# Fitting a nanobody to a DUF3168 protein

A phenylalanine sits on a helix of this target, next to a tyrosine and an aspartate, with more aromatic side chains on nearby strands. The target is a DUF3168 domain-containing protein from Burkholderiales, and the binder is a nanobody. Nothing here was measured: all structures and binding effects are computational predictions.

Target sequence: MSIQNQLFTLLSGGATLAGARIYPLTAPDGVVRPYITYQRIFSNSENVLSGSTNLFNTRMQIDMYALIYFDAISLAAQVDSLMSSWIVQNVSLLSRDFYEDAVKLFRVSVDYSIWH

Starting nanobody: QVQLQESGGGLVQAGGSLRLSCAASGSSFSFDYAGWYRQAPGKQREFVAISNDKSAFYAGSVKGRFTISRDNAKNTVYLQMNSLEPEDTAVYYCNVFVDRKEYWGQGTQVTVSA

Predicted complex (target, then binder):
């Protein structure tokens, strides 16, 4: 199972404000708010001289979209709680807040480093 | 508990200005953000402006005309509204995040006549 599929399972099963509205890359037009998108930024493999570890480090961008700023922040906190309790080792790297005027949504964007 | 007191609404002619104020009161006056939403009759509540400690965000329809500012010592947020248009007519709601909770004001009416 890909790390993207494992992340989807974690987020969609977590009973967040987004429910099951978790989408790779972009959400469908007219999606109910709030919702989450995720995308892989890059992935690196880890190997040692004694053999392959099959360990990867993936940088994943997770975006929380909402009509009300409080909802975007609350959703981001819920995602952080899920990521913190996840058996897959990870750490948050960067968080930024945006208002996307073209679609009238707040976006909270968080990058995670994930080891899998 | 946090109590919000909004002021500054009223009737103004098109092209005029108003300044809205929202003061948060209580024993604690630390907040992460404060801002304004508005709702015209028959429409959904829409975002106007929000400020945190470092940045301000504006709806495109008010950018350049409205300015949000904060006085952290008074735990008060302001909305300076210039070049008002009839389309700005709405109830304006103060929105703050204080002590890990969101609070909304009761709203203040702004009416812009032609």

Residues are numbered sequentially along each chain, without an antibody scheme. Initially, the nanobody's Tyr33, Phe97 and Glu102 surrounded that phenylalanine, the target's Phe70, while its Phe47 and Phe57 lay against target Tyr99. Every mutation below was in the nanobody, and each variant was compared with its parent, the best design up to that point.

## 1. Positions 57 and 59

The first variant changed phenylalanine 57 to valine and alanine 59 to tyrosine, both in CDR2. Phe57 had rested on the target's Asp97 and Tyr99, while Ala59 grazed target Tyr99 and Asp101.

The model predicted severely impaired binding, and no reliable pose emerged. Losing a ring at 57 or crowding position 59 could each have been responsible.

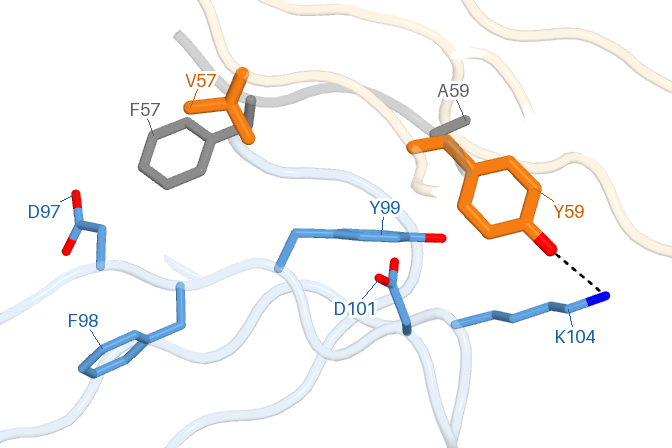
Phenylalanine 57 to valine and alanine 59 to tyrosine near target Asp97, Tyr99 and Asp101, with old side chains gray, new ones orange and target residues blue. Here and below, any dashes link polar atoms that lie close in one sampled model; the text counts only contacts that most of the models share.

## 2. Positions 56 and 57

Next came alanine 56 to threonine and phenylalanine 57 to aspartate. Only Phe57 had made steady contacts, with target Asp97 and Tyr99.

Introduced together, these were a major setback for predicted binding, leaving the pose uncertain. Aspartate gave up the ring and may have been repelled by the target's Asp97.

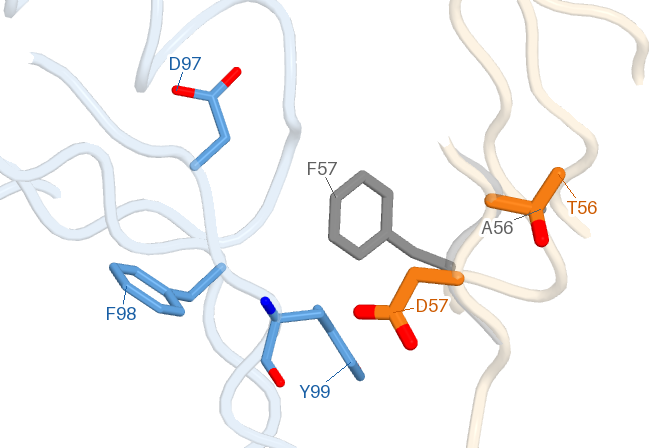
Alanine 56 to threonine and phenylalanine 57 to aspartate, overlaid on the parent's pose near target Asp97 and Tyr99.

## 3. Positions 33 and 59

This variant combined tyrosine 33 to threonine with alanine 59 to histidine. Tyr33, in CDR1, had touched target Tyr69, Phe70 and Ile73 and hydrogen-bonded to the Phe70 backbone. Ala59 had only brushed the target.

Against the parent, it was computed to be far worse, with no dependable placement. Threonine may have been too short to reach the helix, or histidine too bulky at 59.

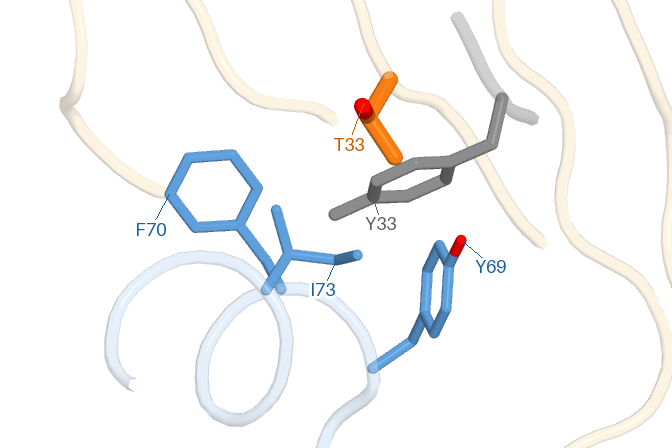
Tyrosine 33 to threonine beside target Tyr69, Phe70 and Ile73.

## 4. Positions 33 and 97

Here the mutations were tyrosine 33 to aspartate and, in CDR3, phenylalanine 97 to tryptophan. Both original rings had leaned on target Phe70.

Honestly, the prediction looked like a big step backward. The model could not settle on a pose. A charge probably suited this oily patch poorly, though the larger ring at 97 may also have interfered.

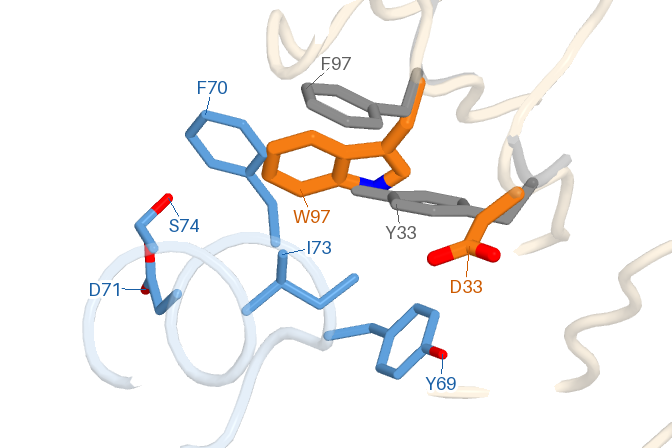
Tyrosine 33 to aspartate and phenylalanine 97 to tryptophan, overlaid on the parent's pose near target Tyr69, Phe70 and Ile73.

## 5. Positions 54 and 57

Lysine 54 to leucine accompanied phenylalanine 57 to aspartate. Lys54 had no stable contact, whereas Phe57 covered target Asp97 and Tyr99.

This variant was expected to bind much more weakly than the parent and had no convincing pose. Aspartate 57 had now fared badly with two different partners, making it the likelier cause.

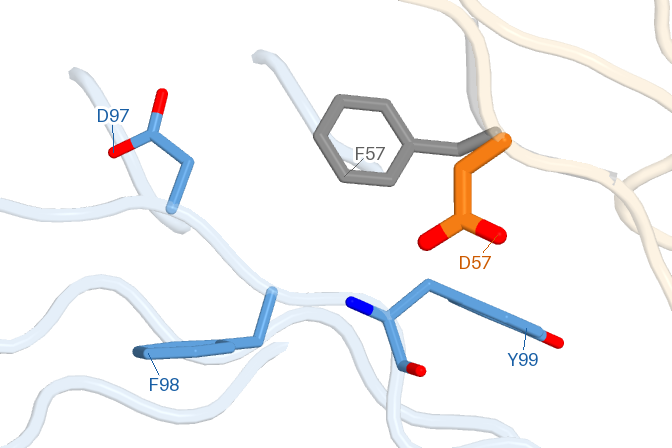
Phenylalanine 57 to aspartate, overlaid on the parent's pose near target Asp97 and Tyr99.

## 6. Positions 33 and 97

The two rings flanking target Phe70 changed together: tyrosine 33 to tryptophan and phenylalanine 97 to tyrosine.

The model predicted improved binding, and this became the parent. Both new rings touched Phe70, but the pose shifted. In the nanobody's framework, Gln44 gained a hydrogen bond to target Arg33 and contact with target Leu67, while Glu46 met target Lys104. The binder's Phe57 left target Asp97, and its Glu102 left Phe70. The benefit may have come from this overall reseating.

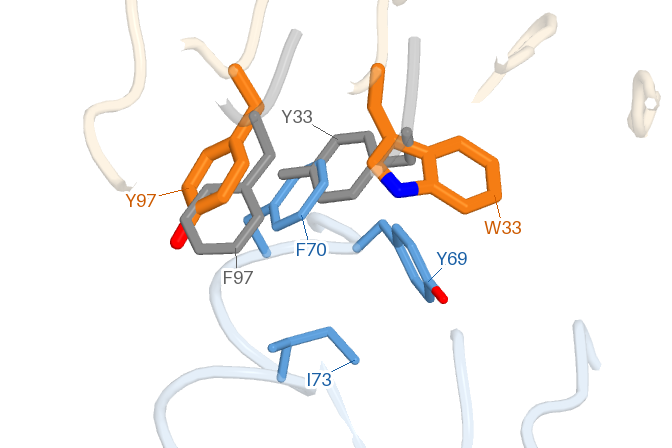
Tyrosine 33 to tryptophan and phenylalanine 97 to tyrosine around target Tyr69, Phe70 and Ile73.

## 7. Positions 33 and 97

The same positions changed again, tryptophan 33 to methionine and tyrosine 97 to isoleucine. Both had been lying against target Phe70.

In this binder, the pair was a predicted improvement and was carried forward. Met33 reached target Tyr69, and Ile97 stayed on Phe70. The binder's Glu102 returned to Phe70, and its Phe57 settled on target Tyr99. Slimmer hydrophobic side chains perhaps let the surfaces fit more closely, although neither mutation can be credited alone.

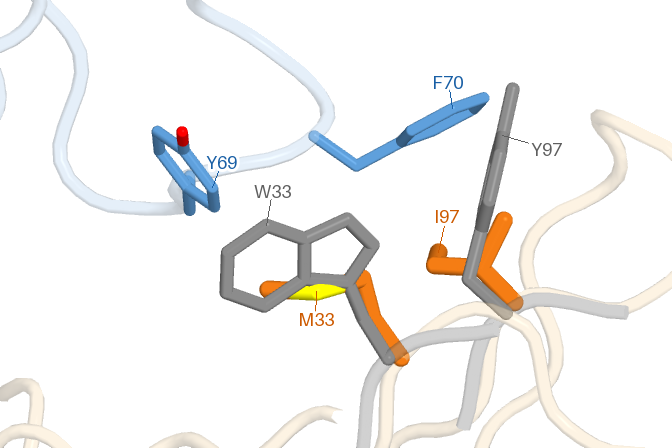
Tryptophan 33 to methionine and tyrosine 97 to isoleucine beside target Tyr69 and Phe70.

## 8. Positions 97 and 101

This variant carried isoleucine 97 to aspartate and lysine 101 to arginine. Ile97 had pressed against target Phe70, while Lys101 had no lasting contact.

It came out far worse than the parent in the calculation. Asp97 of the nanobody still met Phe70, and Arg101 remained unengaged. Stripping water from a charged group to set it against a nonpolar ring is costly, which plausibly explains the loss.

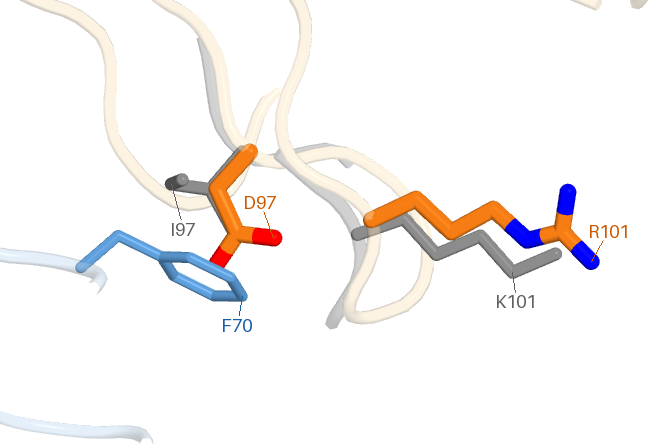
Isoleucine 97 to aspartate and lysine 101 to arginine with target Phe70.

## 9. Positions 57 and 59

Back in CDR2, the mutations were phenylalanine 57 to lysine and alanine 59 to arginine. Phe57 had lain on target Tyr99, and Ala59 had skimmed target Tyr99 and Asp101.

The modelled variant looked like a large step backward, with no trustworthy pose. Acidic target residues were nearby, but any attraction apparently could not offset the lost ring or the added bulk.

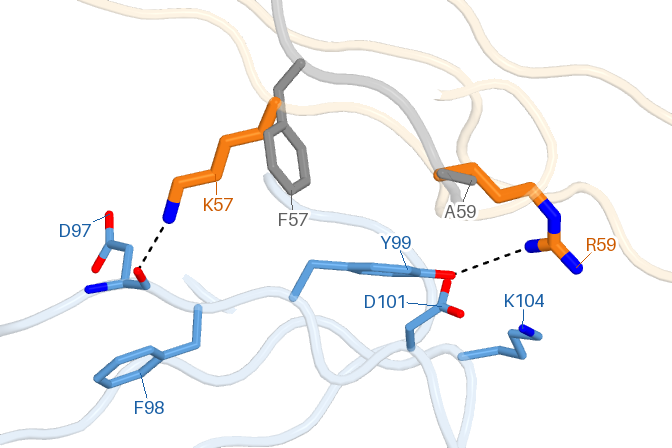
Phenylalanine 57 to lysine and alanine 59 to arginine near target Asp97, Tyr99, Asp101 and Lys104.

## 10. Positions 50 and 100

Isoleucine 50 to valine was paired with arginine 100 to glutamine. Ile50, in CDR2, had contacted target Tyr69, and Arg100 had just grazed target Phe70.

Binding was expected to be weaker than the parent's. Both contacts persisted, and the binder's Met33 even added target Phe70 and Ile73. Valine may have filled the space less snugly, but the contacts offered no clear explanation.

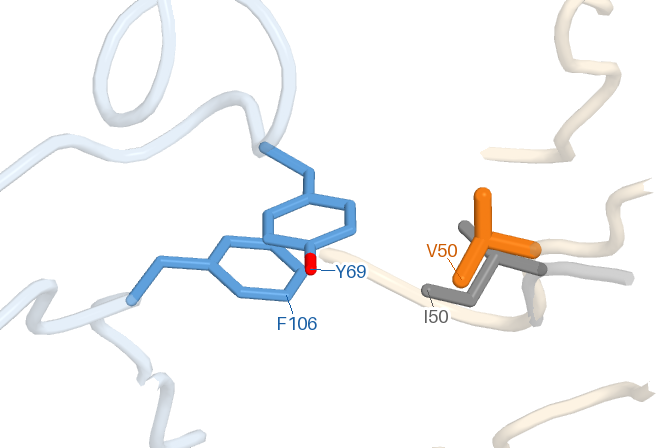
Isoleucine 50 to valine near target Tyr69 and Phe106.

## 11. Positions 50 and 101

Isoleucine 50 to valine returned, now with lysine 101 to leucine. Of the original pair, only Ile50 had steadily touched the target, at Tyr69.

The model reported strongly impaired binding. Val50 touched target Tyr69 and Phe106, Leu101 made no steady contact, and Met33 again reached target Phe70 and Ile73. However, the binder's Glu46 lost target Lys104, and its Phe57 traded target Tyr99 for Tyr69. A looser hold on the strands may have outweighed the gains.

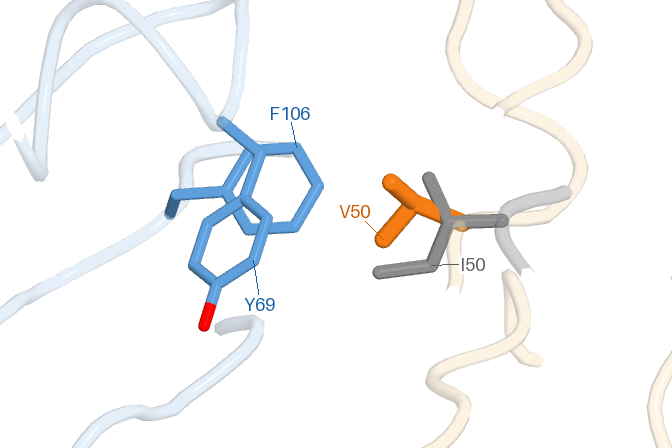
Isoleucine 50 to valine with target Tyr69 and Phe106.

## 12. Position 102

This variant had one mutation, glutamate 102 to glutamine. The CDR3 glutamate had packed against target Phe70, close to the target's Asp71.

Introduced alone, it was an improvement for predicted binding and became the new parent. Gln102 kept the Phe70 contact and hydrogen-bonded to Asp71. The amide has nearly the same shape as the acid, so it probably preserved the fit while replacing charge repulsion with a favorable bond.

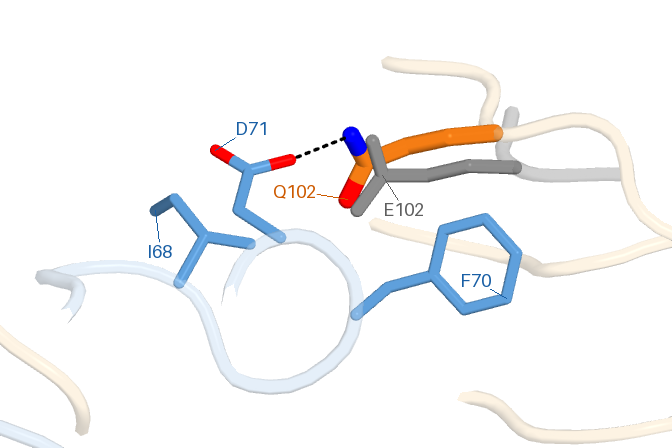
Glutamate 102 to glutamine beside target Ile68, Phe70 and Asp71.

## 13. Positions 57 and 95

Phenylalanine 57 to isoleucine came with asparagine 95 to leucine. Phe57 had rested on target Tyr99, and Asn95, in CDR3, had no consistent contact.

Relative to the parent, the prediction was far worse, and the pose was unresolved. Hydrophobicity alone may not replace a flat ring at 57, though Leu95 could share the blame.

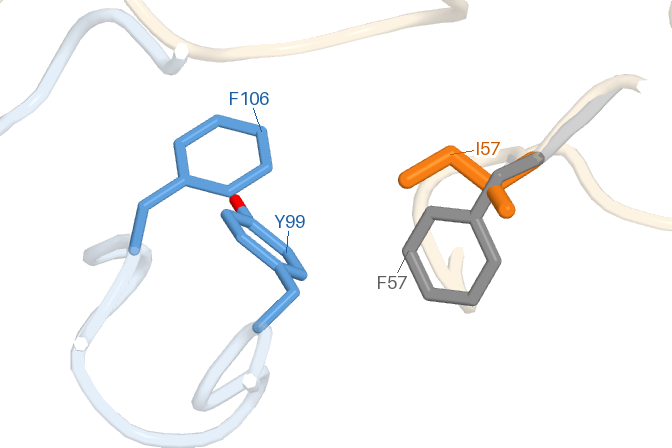
Phenylalanine 57 to isoleucine, overlaid on the parent's pose near target Tyr99 and Phe106.

## 14. Position 102

The next mutation was glutamine 102 to lysine. Gln102 had touched target Phe70 and hydrogen-bonded to target Asp71.

This looked like a big step backward in the model, which found no credible pose. A salt bridge to Asp71 might have seemed likely, but lysine was perhaps too long, or its charge unwelcome beside Phe70.

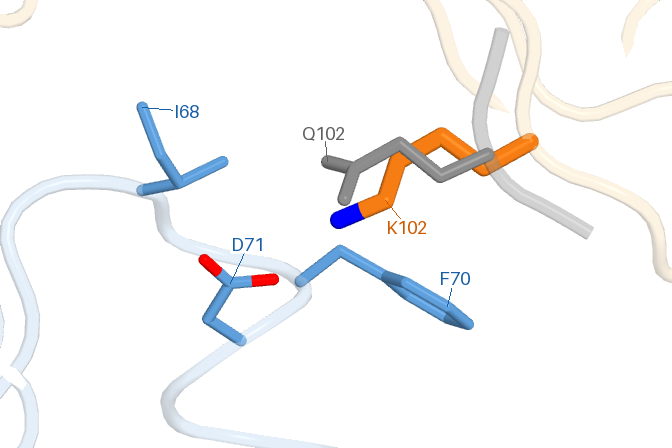
Glutamine 102 to lysine, overlaid on the parent's pose near target Phe70 and Asp71.

## 15. Position 59

Alanine 59 to phenylalanine enlarged a side chain that had only brushed target Tyr99 and Asp101.

The variant was expected to bind more weakly than the parent. Phe59 packed against target Tyr99 and Lys104, but the neighboring Gly60 lost its backbone hydrogen bond to target Asp101. The ring probably held the two surfaces apart.

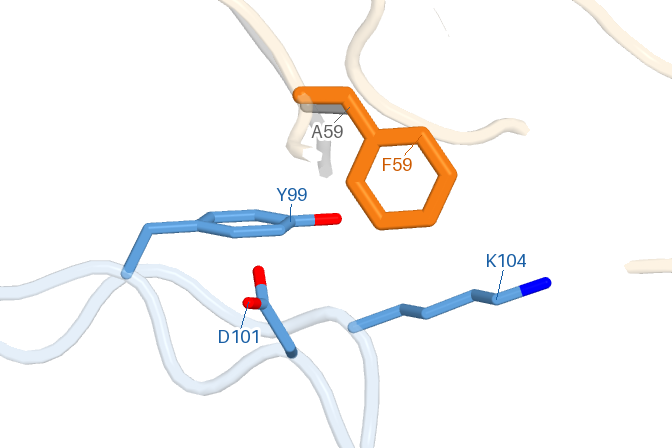
Alanine 59 to phenylalanine among target Tyr99, Asp101 and Lys104.

## 16. Positions 57 and 97

This variant joined phenylalanine 57 to valine with isoleucine 97 to phenylalanine. The old residues had contacted target Tyr99 and Phe70, respectively.

The model predicted impaired binding. Phe97 stayed on Phe70, joined by the binder's Met33 and Asn95, and its Tyr37 reached target Phe106. Val57, however, had no steady contact, suggesting that these additions could not make up for letting go of Tyr99.

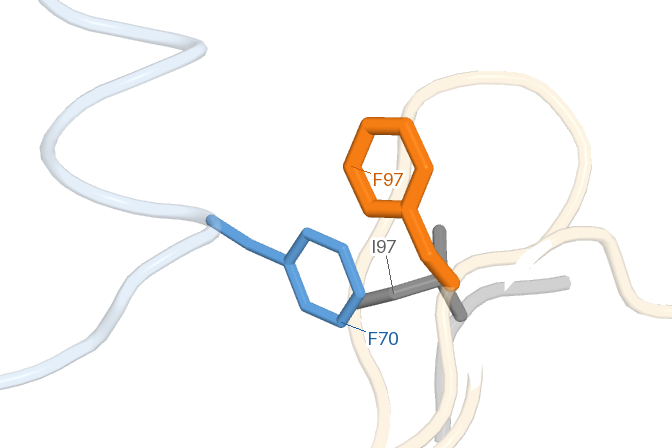
Isoleucine 97 to phenylalanine beside target Phe70.

## 17. Positions 59 and 97

Alanine 59 to valine was combined with isoleucine 97 to glycine. Ala59 had skimmed target Tyr99 and Asp101, while Ile97 had covered target Phe70.

Together they were a setback for computed binding. Val59 still made only glancing contact, and Gly97 hardly reached Phe70, although Met33 now did. The binder's Gly60 lost its hydrogen bond to target Asp101, and its Glu46 lost a salt bridge to target Lys104. Both crowding at 59 and a gap at 97 may have contributed.

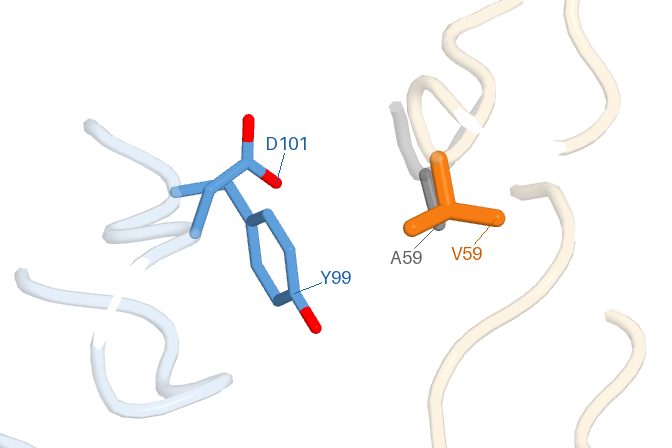
Alanine 59 to valine near target Tyr99 and Asp101.

## 18. Positions 97 and 100

Here the mutations were isoleucine 97 to leucine and arginine 100 to glutamine. Ile97 had packed against target Phe70, which Arg100 touched lightly.

Against the parent, the prediction was worse. Leu97 kept its contact, and Gln100 had no steady one. The binder's Met33 and Ile50 also reached Phe70, and its Tyr37 met target Phe106. The contacts did not explain the decline, though the glutamine was shared with variant 10, which also fell.

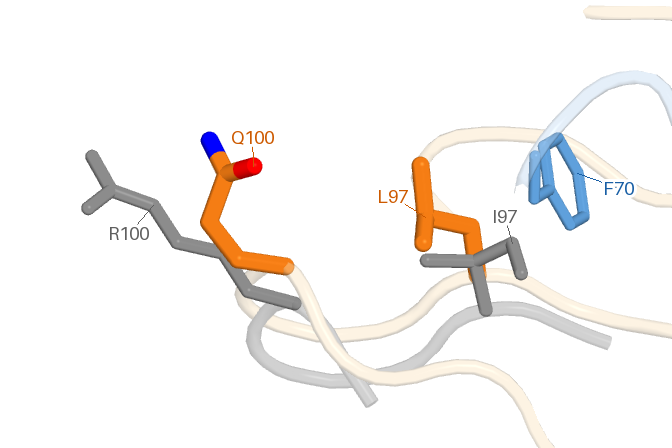
Isoleucine 97 to leucine and arginine 100 to glutamine with target Phe70.

## What this target wants

The best design was variant 12, carrying Met33, Ile97 and Gln102. It was predicted to bind far better than the starting nanobody, with a confidently modelled interface.

Final nanobody: QVQLQESGGGLVQAGGSLRLSCAASGSSFSFDMAGWYRQAPGKQREFVAISNDKSAFYAGSVKGRFTISRDNAKNTVYLQMNSLEPEDTAVYYCNVIVDRKQYWGQGTQVTVSA

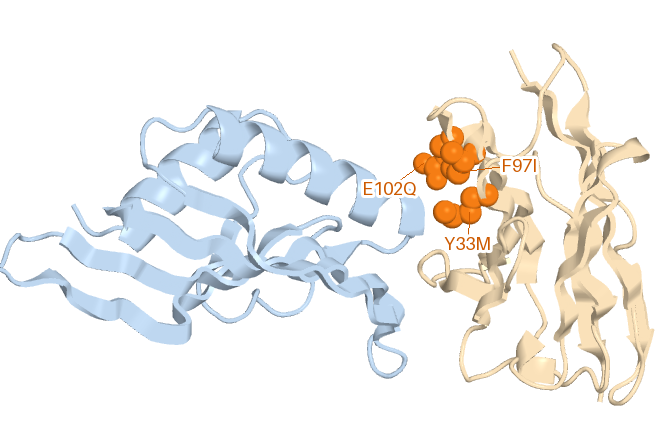
The final complex, with the target pale blue, the nanobody pale orange and side chains that differ from the start as orange spheres.

At the target's helix, the predictions favor moderately sized hydrophobic side chains: the binder's Met33 and Ile50 against Tyr69, and its Ile97 against Phe70. Beside target Asp71, they favor a neutral hydrogen-bonding glutamine at binder position 102 over either glutamate or lysine.

Along the strands, they favor keeping the binder's Phe57 on target Tyr99, although that position was never changed alone. A small alanine at 59 appears to leave room for the binder's Gly60 to bond with target Asp101.

The unmutated framework carried much of the remaining interface. Its Tyr37 and Trp104 packed against target Ile68, with Tyr37 also bonding to the target's Tyr69 backbone, and its Phe47 covered target Tyr99 and Phe106. Its Gln44 and Glu46 paired with target Arg33 and Lys104, respectively.

The predictions argue against charged side chains at binder positions 33, 57 and 97, and against bulk at 59. They also counsel caution over simply adding contacts, since several variants made new ones and were still predicted to bind more weakly.